# Mutating an antibody Fv against a PRC-barrel domain containing protein

Target, a PRC-barrel domain containing protein: MTQNVTEDDEGKPIKHGNDKVGRVIDVEHGTAYVDPDPGITETVMSKLGWADRDEDTYPLQEASIETITDDEIRLSE

Starting Fv, with each chain numbered sequentially: VH: EVQLVESGGGLVKPGGSLRLSCAASGFTFSSYFMHWVRQAPGKGLEWVSSISKYGKLIYYADSVKGRFTISRDNSGNSLFLQMNSLRVEDTAVYYCARLYLDRRNGGATRIIDNWGQGTLVTVSS VL: QSVLTQTPSASGTPGQRVTISCSGSRSNIGETGIYWFQQFPGAAPQLLIYRNTERASGVPARFSGSKSDTSASLAISGLRSEDEAHYYCAAAHEGSDKWVFGGGTKVTVL

Predicted starting complex, target first:
Amino acid sequence: MTQNVTEDDEGKPIKHGNDKVGRVIDVEHGTAYVDPDPGITETVMSKLGWADRDEDTYPLQEASIETITDDEIRLSE
Amino acid sequence: EVQLVESGGGLVKPGGSLRLSCAASGFTFSSYFMHWVRQAPGKGLEWVSSISKYGKLIYYADSVKGRFTISRDNSGNSLFLQMNSLRVEDTAVYYCARLYLDRRNGGATRIIDNWGQGTLVTVSS
Amino acid sequence: QSVLTQTPSASGTPGQRVTISCSGSRSNIGETGIYWFQQFPGAAPQLLIYRNTERASGVPARFSGSKSDTSASLAISGLRSEDEAHYYCAAAHEGSDKWVFGGGTKVTVL
Repeated sequence: MTQNVTEDDEGKPIKHGNDKVGRVIDVEHGTAYVDPDPGITETVMSKLGWADRDEDTYPLQEASIETITDDEIRLSE
Repeated sequence: EVQLVESGGGLVKPGGSLRLSCAASGFTFSSYFMHWVRQAPGKGLEWVSSISKYGKLIYYADSVKGRFTISRDNSGNSLFLQMNSLRVEDTAVYYCARLYLDRRNGGATRIIDNWGQGTLVTVSS
Repeated sequence: QSVLTQTPSASGTPGQRVTISCSGSRSNIGETGIYWFQQFPGAAPQLLIYRNTERASGVPARFSGSKSDTSASLAISGLRSEDEAHYYCAAAHEGSDKWVFGGGTKVTVL
């Protein structure tokens, strides 16, 4: 059972492999909202459902999360 | 009624310190990101610092990094700015402001919707 | 830190349209949402426009915003004497809650 995102996850980097692709800026009702890093690739944006959107921050779907550790949130491949 | 009230401003010599406070009322303080923005007399607005809802993300303008420390006490509905090693160019009215995320389909947008009236800091020898 | 540049002043007579510009680098204007604030003398700023074109609650439709790749504009149509104020553009840096403000434009109603 995957752990839910909580307020304790505020500020955690989002990792895809070894690359940081964003940072959790807010958690609301178990949903992390993420600022994408400036260098995030279009491939990763599309994988996360963030492509073609013009917003400041984006919700991270639970299905995209492989692991939540004390230091970071790791995306599934 | 949403209120943000800054205090702690005053006259201080270069190299001195001041601690600013911003008292919040009329809303759930812990649900908002908080900011300090300053305005030198007769000049424009300059962003100073921001702090996330639980204090885990903190940002500073380069001009104040290492000298200013933002903090918040959510149980006491208060935002703070500790200002050390003050310089003449830090002379300004200091505003606190709140920010929330306006949720939309597929994302959210930052909104800075309320400001206090400001507190004057004068750094002069 | 990035810089947003505004001309320092603009003026018009009642009923005219005044446009205020805000320019920056491609990295801040081209990829971020632009905000506009109105500030009356002796008062705190108030939000007018967020996300390039969205009016804040209670803001009249005669205020409108637009953005291109390297610039943003605030237009005031049907200019009124109560519109005399300073206007600031602002943006958050991509990937963070860091902000930059333009230098401000003083609008004078003649």

All structures and changes in binding described here were computed, and none was checked by experiment.

1. Heavy Ala108Gly lowered predicted affinity. In the starting sequence, this CDR-H3 alanine rested against target Tyr33, and its backbone was hydrogen-bonded to the backbone of target Asp56 and Thr57. Glycine bonded instead to the backbone of target Pro38, and the Fv bound in a different orientation. Removing the methyl group probably cost both packing and restraint on the loop.

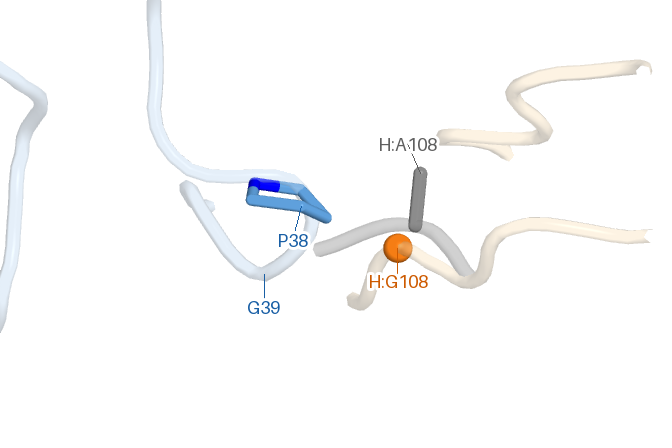
Heavy Ala108Gly near target Pro38 and Gly39, with the parent overlaid on the new pose, the old side chain in gray, the new in orange and target residues in blue. Dashes in these pictures mark polar contacts in a single prediction; the text counts only contacts that most of the models share.

2. Heavy Ala108Asn was computed to be unfavorable. Asparagine made no lasting contact with the target, and the Fv shifted. Heavy Arg103 gained packing against target Asp26, but heavy Phe33, Ser52 and Lys56 lost contacts with target Asp26, Glu10 and Asp8, respectively. The larger, polar side chain apparently did not fit the site.

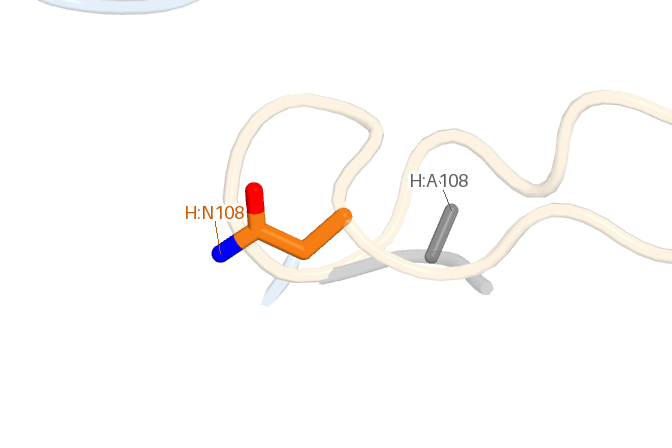
Heavy Ala108Asn, with the parent overlaid on the new pose and no target residue near enough to be drawn.

3. With heavy Ala108Leu, predicted affinity fell. Leucine only grazed target Ile25, Asp56 and Thr57. Heavy Gly106 formed a backbone hydrogen bond with target Asp56, but heavy Phe33, Ser52 and Lys56 lost the same contacts as in variant 2. Alanine seemed to be the size that allowed both packing and backbone pairing, and it was retained.

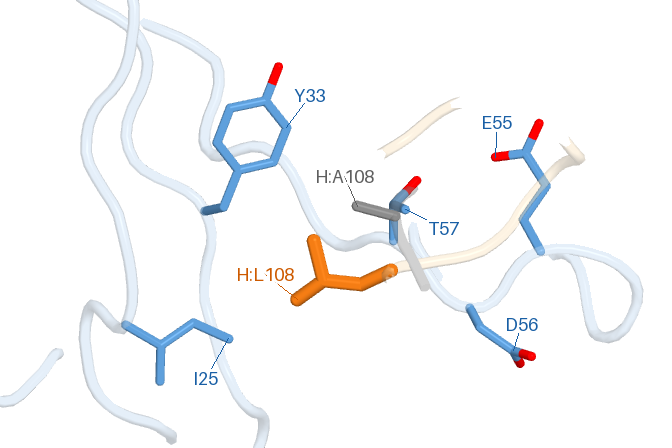
Heavy Ala108Leu with target Ile25, Tyr33, Glu55, Asp56 and Thr57.

4. Heavy Phe33Trp left predicted affinity essentially unchanged. The CDR-H1 phenylalanine had packed against target Ile25 and Asp26. Tryptophan kept the Ile25 packing and, having a ring NH, could also hydrogen-bond to that residue's backbone. Other contacts appeared, including a bond from heavy Lys53 to the backbone of target Val27, while light Tyr35 lost its bond to target Asp56. Gains and losses may have canceled, and the parent sequence kept phenylalanine.

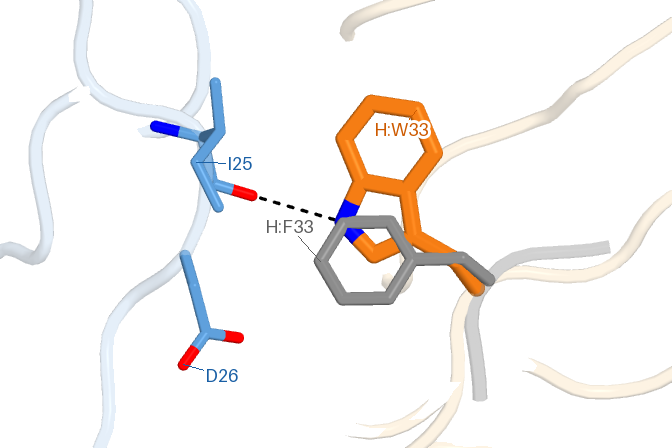
Heavy Phe33Trp with target Ile25 and Asp26.

5. Heavy Tyr54Gly + Arg103Lys raised predicted affinity. In CDR-H2, glycine gave up the tyrosine's packing against target Glu7 and Glu10 but kept the backbone hydrogen bond to Glu10. In CDR-H3, lysine reproduced the arginine's salt bridges with target Asp26 and Glu28 and its packing against Glu28 and Tyr33. The contacts did not explain the gain, and neither mutation could be credited alone. This variant became the parent sequence.

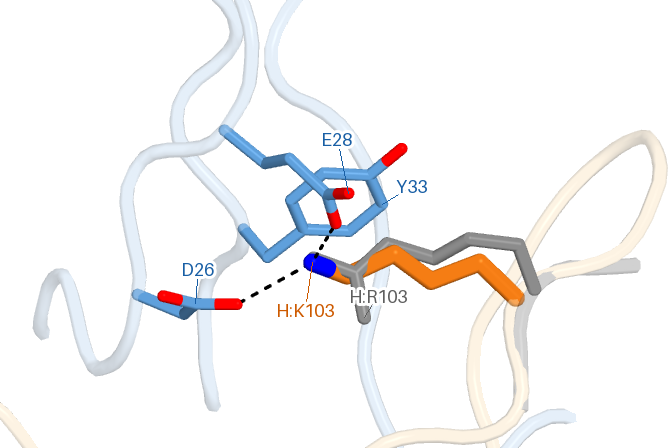
Heavy Arg103Lys with target Asp26, Glu28 and Tyr33.

6. Predicted affinity decreased sharply with heavy Lys103Ile. Isoleucine still packed against target Tyr33 but could not form salt bridges with target Asp26 and Glu28. Heavy Lys53 picked up Glu28, while heavy Lys56 lost its salt bridge with target Asp8 and heavy Arg110 its backbone bond to target Asp56. The positive charge shared by lysine and arginine appeared to matter more here than hydrophobic packing.

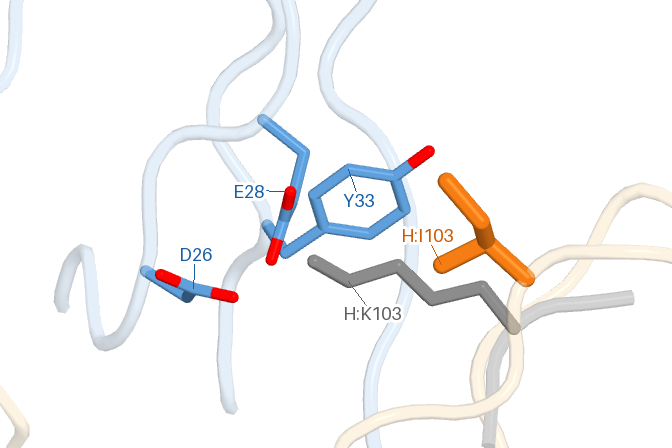
Heavy Lys103Ile with target Asp26, Glu28 and Tyr33.

7. Heavy Ser52Arg made the Fv much less likely to bind, by the model. The CDR-H2 serine had lain against target Glu10 and hydrogen-bonded to it. No reliable complex was predicted with arginine, so its contacts were unknown. Although its charge complemented glutamate, it may have been too large for the space.

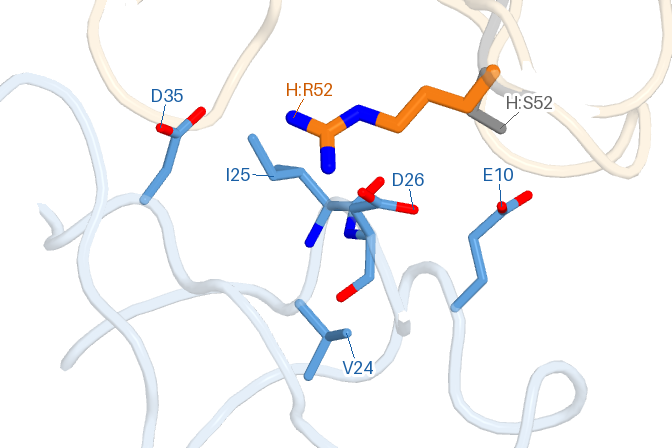
Heavy Ser52Arg overlaid on the parent's pose, with target Glu10, Val24, Ile25, Asp26 and Asp35.

8. For heavy Lys56Asn + Lys103Ile, predicted affinity was far lower than that of the parent sequence. In CDR-H2, asparagine kept the contacts with target Glu10 and added a hydrogen bond to it, but lost the lysine's salt bridge and hydrogen bond to target Asp8. Heavy Ile103 again packed only against target Tyr33. New salt bridges from heavy Lys53 to target Glu28 and from light Arg51 to target Asp54 did not compensate. Because Lys103Ile alone had caused a large drop, the effect of Lys56Asn remained unclear.

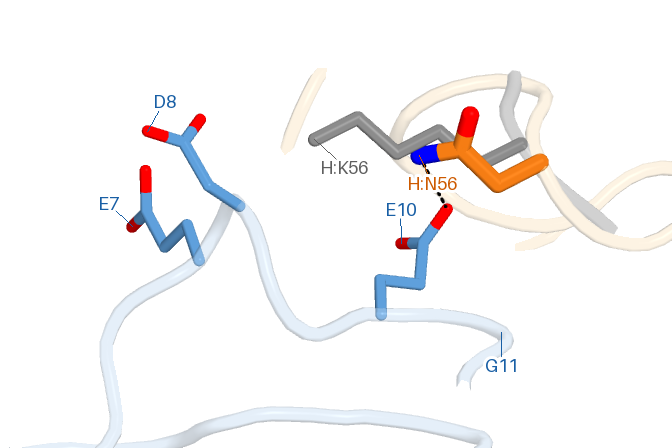
Heavy Lys56Asn with target Glu7, Asp8, Glu10 and Gly11.

9. Heavy Gly107Glu + Arg110His, both in CDR-H3, was computed to be strongly unfavorable, and the model could not place the Fv with confidence. The glycine had lightly touched target Glu55, Thr57 and Pro59, while the arginine had formed a salt bridge with target Asp35 and a backbone hydrogen bond to target Asp56. Glutamate would add bulk and negative charge beside an acidic loop, and histidine, mostly neutral, would replace the salt bridge poorly. Either could have been responsible.

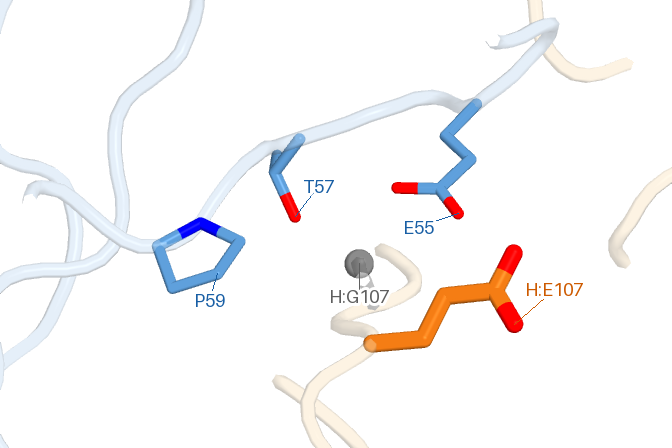
Heavy Gly107Glu with target Glu55, Thr57 and Pro59.

10. Heavy Lys53Arg + light Ser96Arg decreased predicted affinity. Heavy Arg53, in CDR-H2, preserved the packing and salt bridge with target Asp26. Light Arg96, in CDR-L3, traded the serine's backbone bond to target Asp35 for packing against it, and formed a salt bridge and hydrogen bond with target Asp56. However, heavy Phe33, heavy Lys56 and light Glu94 lost contacts with target Asp26, Glu10 and Pro38, respectively. These losses may have outweighed the new charge pair.

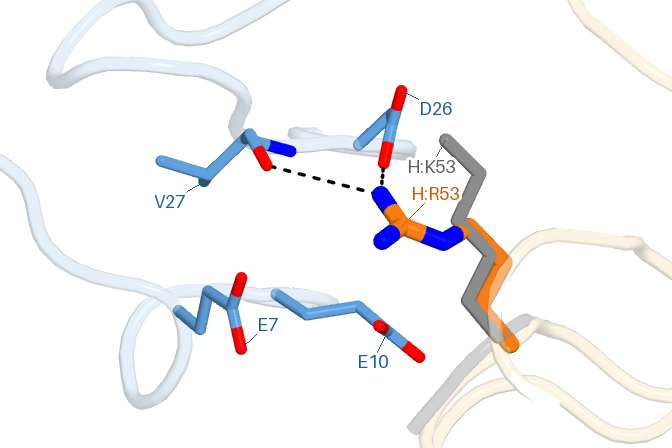
Heavy Lys53Arg with target Glu7, Glu10, Asp26 and Val27.

11. Heavy Gly54Ile made no appreciable difference to predicted affinity. Isoleucine kept the backbone hydrogen bond to target Glu10 and added packing against it, while heavy Lys56 lost its salt bridge with target Asp8. Tyrosine, glycine and isoleucine all made that backbone bond, suggesting that this position contributed mainly through its main chain. Glycine stayed in the parent sequence.

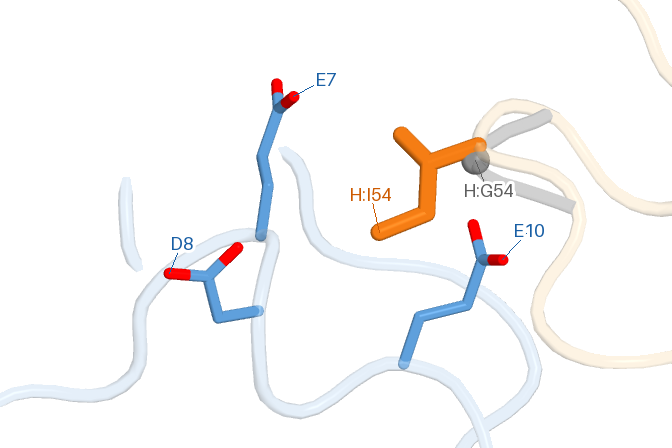
Heavy Gly54Ile with target Glu7, Asp8 and Glu10.

12. With light Glu94Met + Asp97Lys, the Fv was less likely to bind, by the model. Both mutations lay in CDR-L3. Methionine lost the glutamate's packing against target Pro38. Lysine, replacing an aspartate with no stable contact, packed against target Asp35 and formed a salt bridge with it. Heavy Ala108 gained packing against target Thr57, but heavy Arg110 lost its backbone bond to target Asp56. The new lysine may have competed with heavy Arg110 for target Asp35, although neither mutation was tested alone.

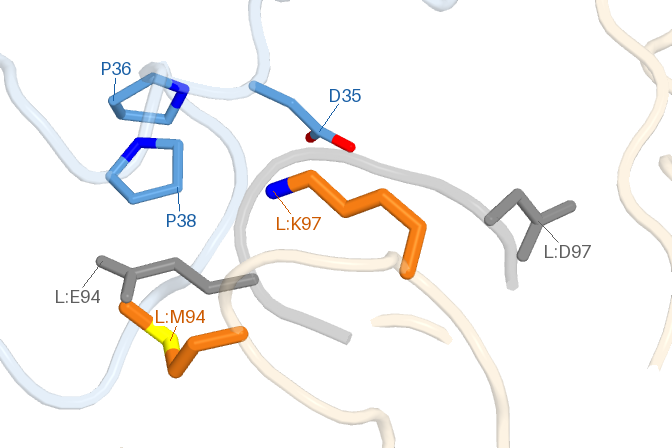
Light Glu94Met + Asp97Lys with target Asp35, Pro36 and Pro38.

13. Light Gly33Pro increased predicted affinity. The CDR-L1 glycine had made no persistent contact, whereas proline packed against target Glu55 and Asp56. Light Asn52 gained a hydrogen bond to target Asp54, heavy Thr109 a backbone bond to target Glu55, and heavy Leu101 packing against target Tyr33, although light Glu94 drew away from target Pro38. The proline ring probably supplied contact surface while stiffening CDR-L1 beside the target's acidic loop. The mutation was carried into the parent sequence.

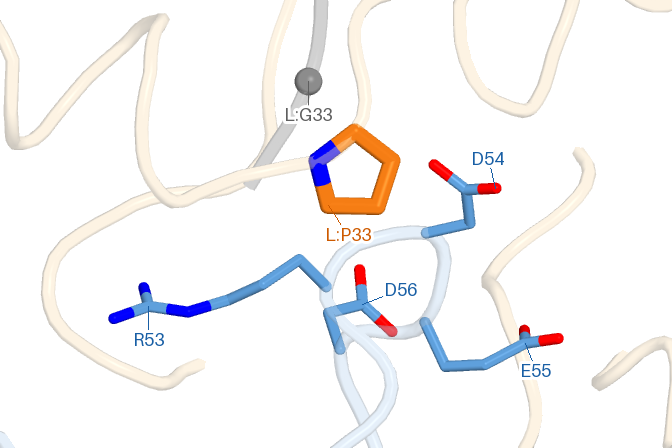
Light Gly33Pro with target Arg53, Asp54, Glu55 and Asp56.

14. Predicted affinity fell with heavy Phe33Trp + light Asp97Gln. Tryptophan again packed against target Ile25 and bonded to its backbone, while glutamine, like the aspartate before it, only brushed the target. Despite some new contacts, heavy Lys53 and Leu101 lost packing against target Asp26 and Ile25, respectively, and heavy Lys56 lost its backbone bond to target Glu10. Phe33Trp had been neutral in variant 4, but in an earlier parent, so the decrease could not be assigned to the glutamine with certainty.

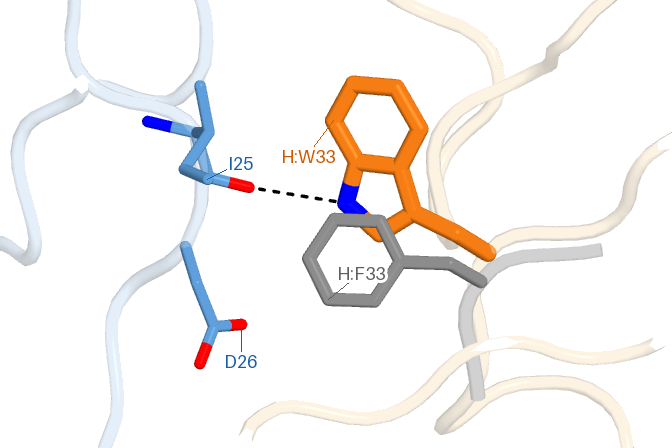
Heavy Phe33Trp with target Ile25 and Asp26.

15. Light Glu94Arg + Asp97Gln gave lower predicted affinity. The glutamate had only skimmed target Pro38. Arginine packed against target Pro36 but brought its positive charge close to target Arg53, and glutamine again made only marginal contact with target Ile25 and Asp35. Heavy Ala108 and Arg110 gained packing against target Thr57, but Ala108 lost its backbone bond with target Asp56. Repulsion and weaker backbone pairing were plausible causes, though the two mutations were not separated.

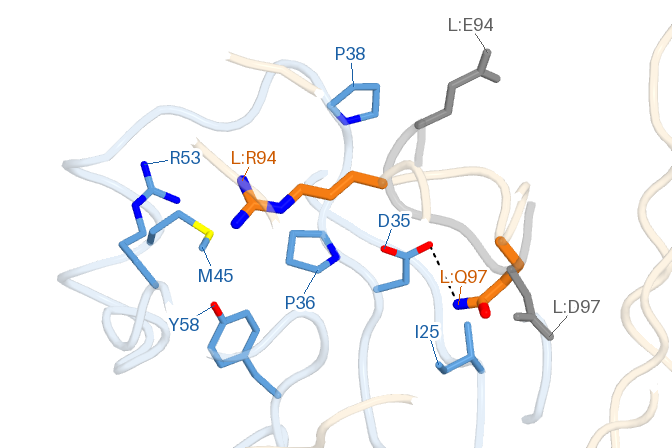
Light Glu94Arg + Asp97Gln with target Ile25, Asp35, Pro36, Pro38, Met45, Arg53 and Tyr58.

The best design was variant 13, which carried heavy Tyr54Gly + Arg103Lys + light Gly33Pro. Its interface was modeled with confidence, and its predicted affinity was much higher than that of the starting Fv.

Final sequence: VH: EVQLVESGGGLVKPGGSLRLSCAASGFTFSSYFMHWVRQAPGKGLEWVSSISKGGKLIYYADSVKGRFTISRDNSGNSLFLQMNSLRVEDTAVYYCARLYLDKRNGGATRIIDNWGQGTLVTVSS VL: QSVLTQTPSASGTPGQRVTISCSGSRSNIGETPIYWFQQFPGAAPQLLIYRNTERASGVPARFSGSKSDTSASLAISGLRSEDEAHYYCAAAHEGSDKWVFGGGTKVTVL

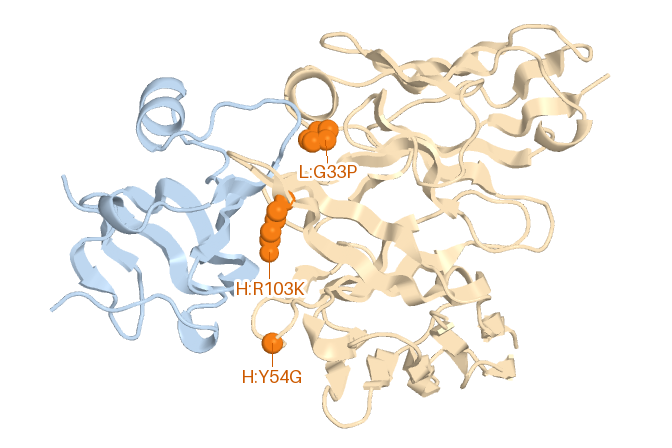
The final complex, with the target in pale blue, the Fv in pale orange and the side chains that differ from the start as orange spheres.

The predictions favored a binder that met this acidic target with well-placed positive charges. The clearest case was heavy 103, where lysine or arginine paired with target Asp26 and Glu28. Heavy Lys53 also paired with target Asp26, heavy Arg110 with target Asp35 and Asp56, and light Arg51 with target Glu55. Beside these charges, the hydrophobic heavy Phe33, Leu57 and Leu101 covered target Ile25.

Close approaches called for compact side chains: alanine at heavy 108 to pair with the backbone of target Asp56 and Thr57, serine at heavy 52 to bond with target Glu10, and proline at light 33 to pack against target Glu55 and Asp56. Heavy 54 was more tolerant, keeping its backbone bond to target Glu10 with each residue tried.

The predictions argued against removing the charge at heavy 103, placing arginine at heavy 52, or making heavy 108 larger or smaller. With less certainty, because the mutations came in pairs, they disfavored an acid at heavy 107, histidine at heavy 110 and extra positive charge in CDR-L3. New salt bridges did not ensure higher predicted affinity when established contacts were lost along the way.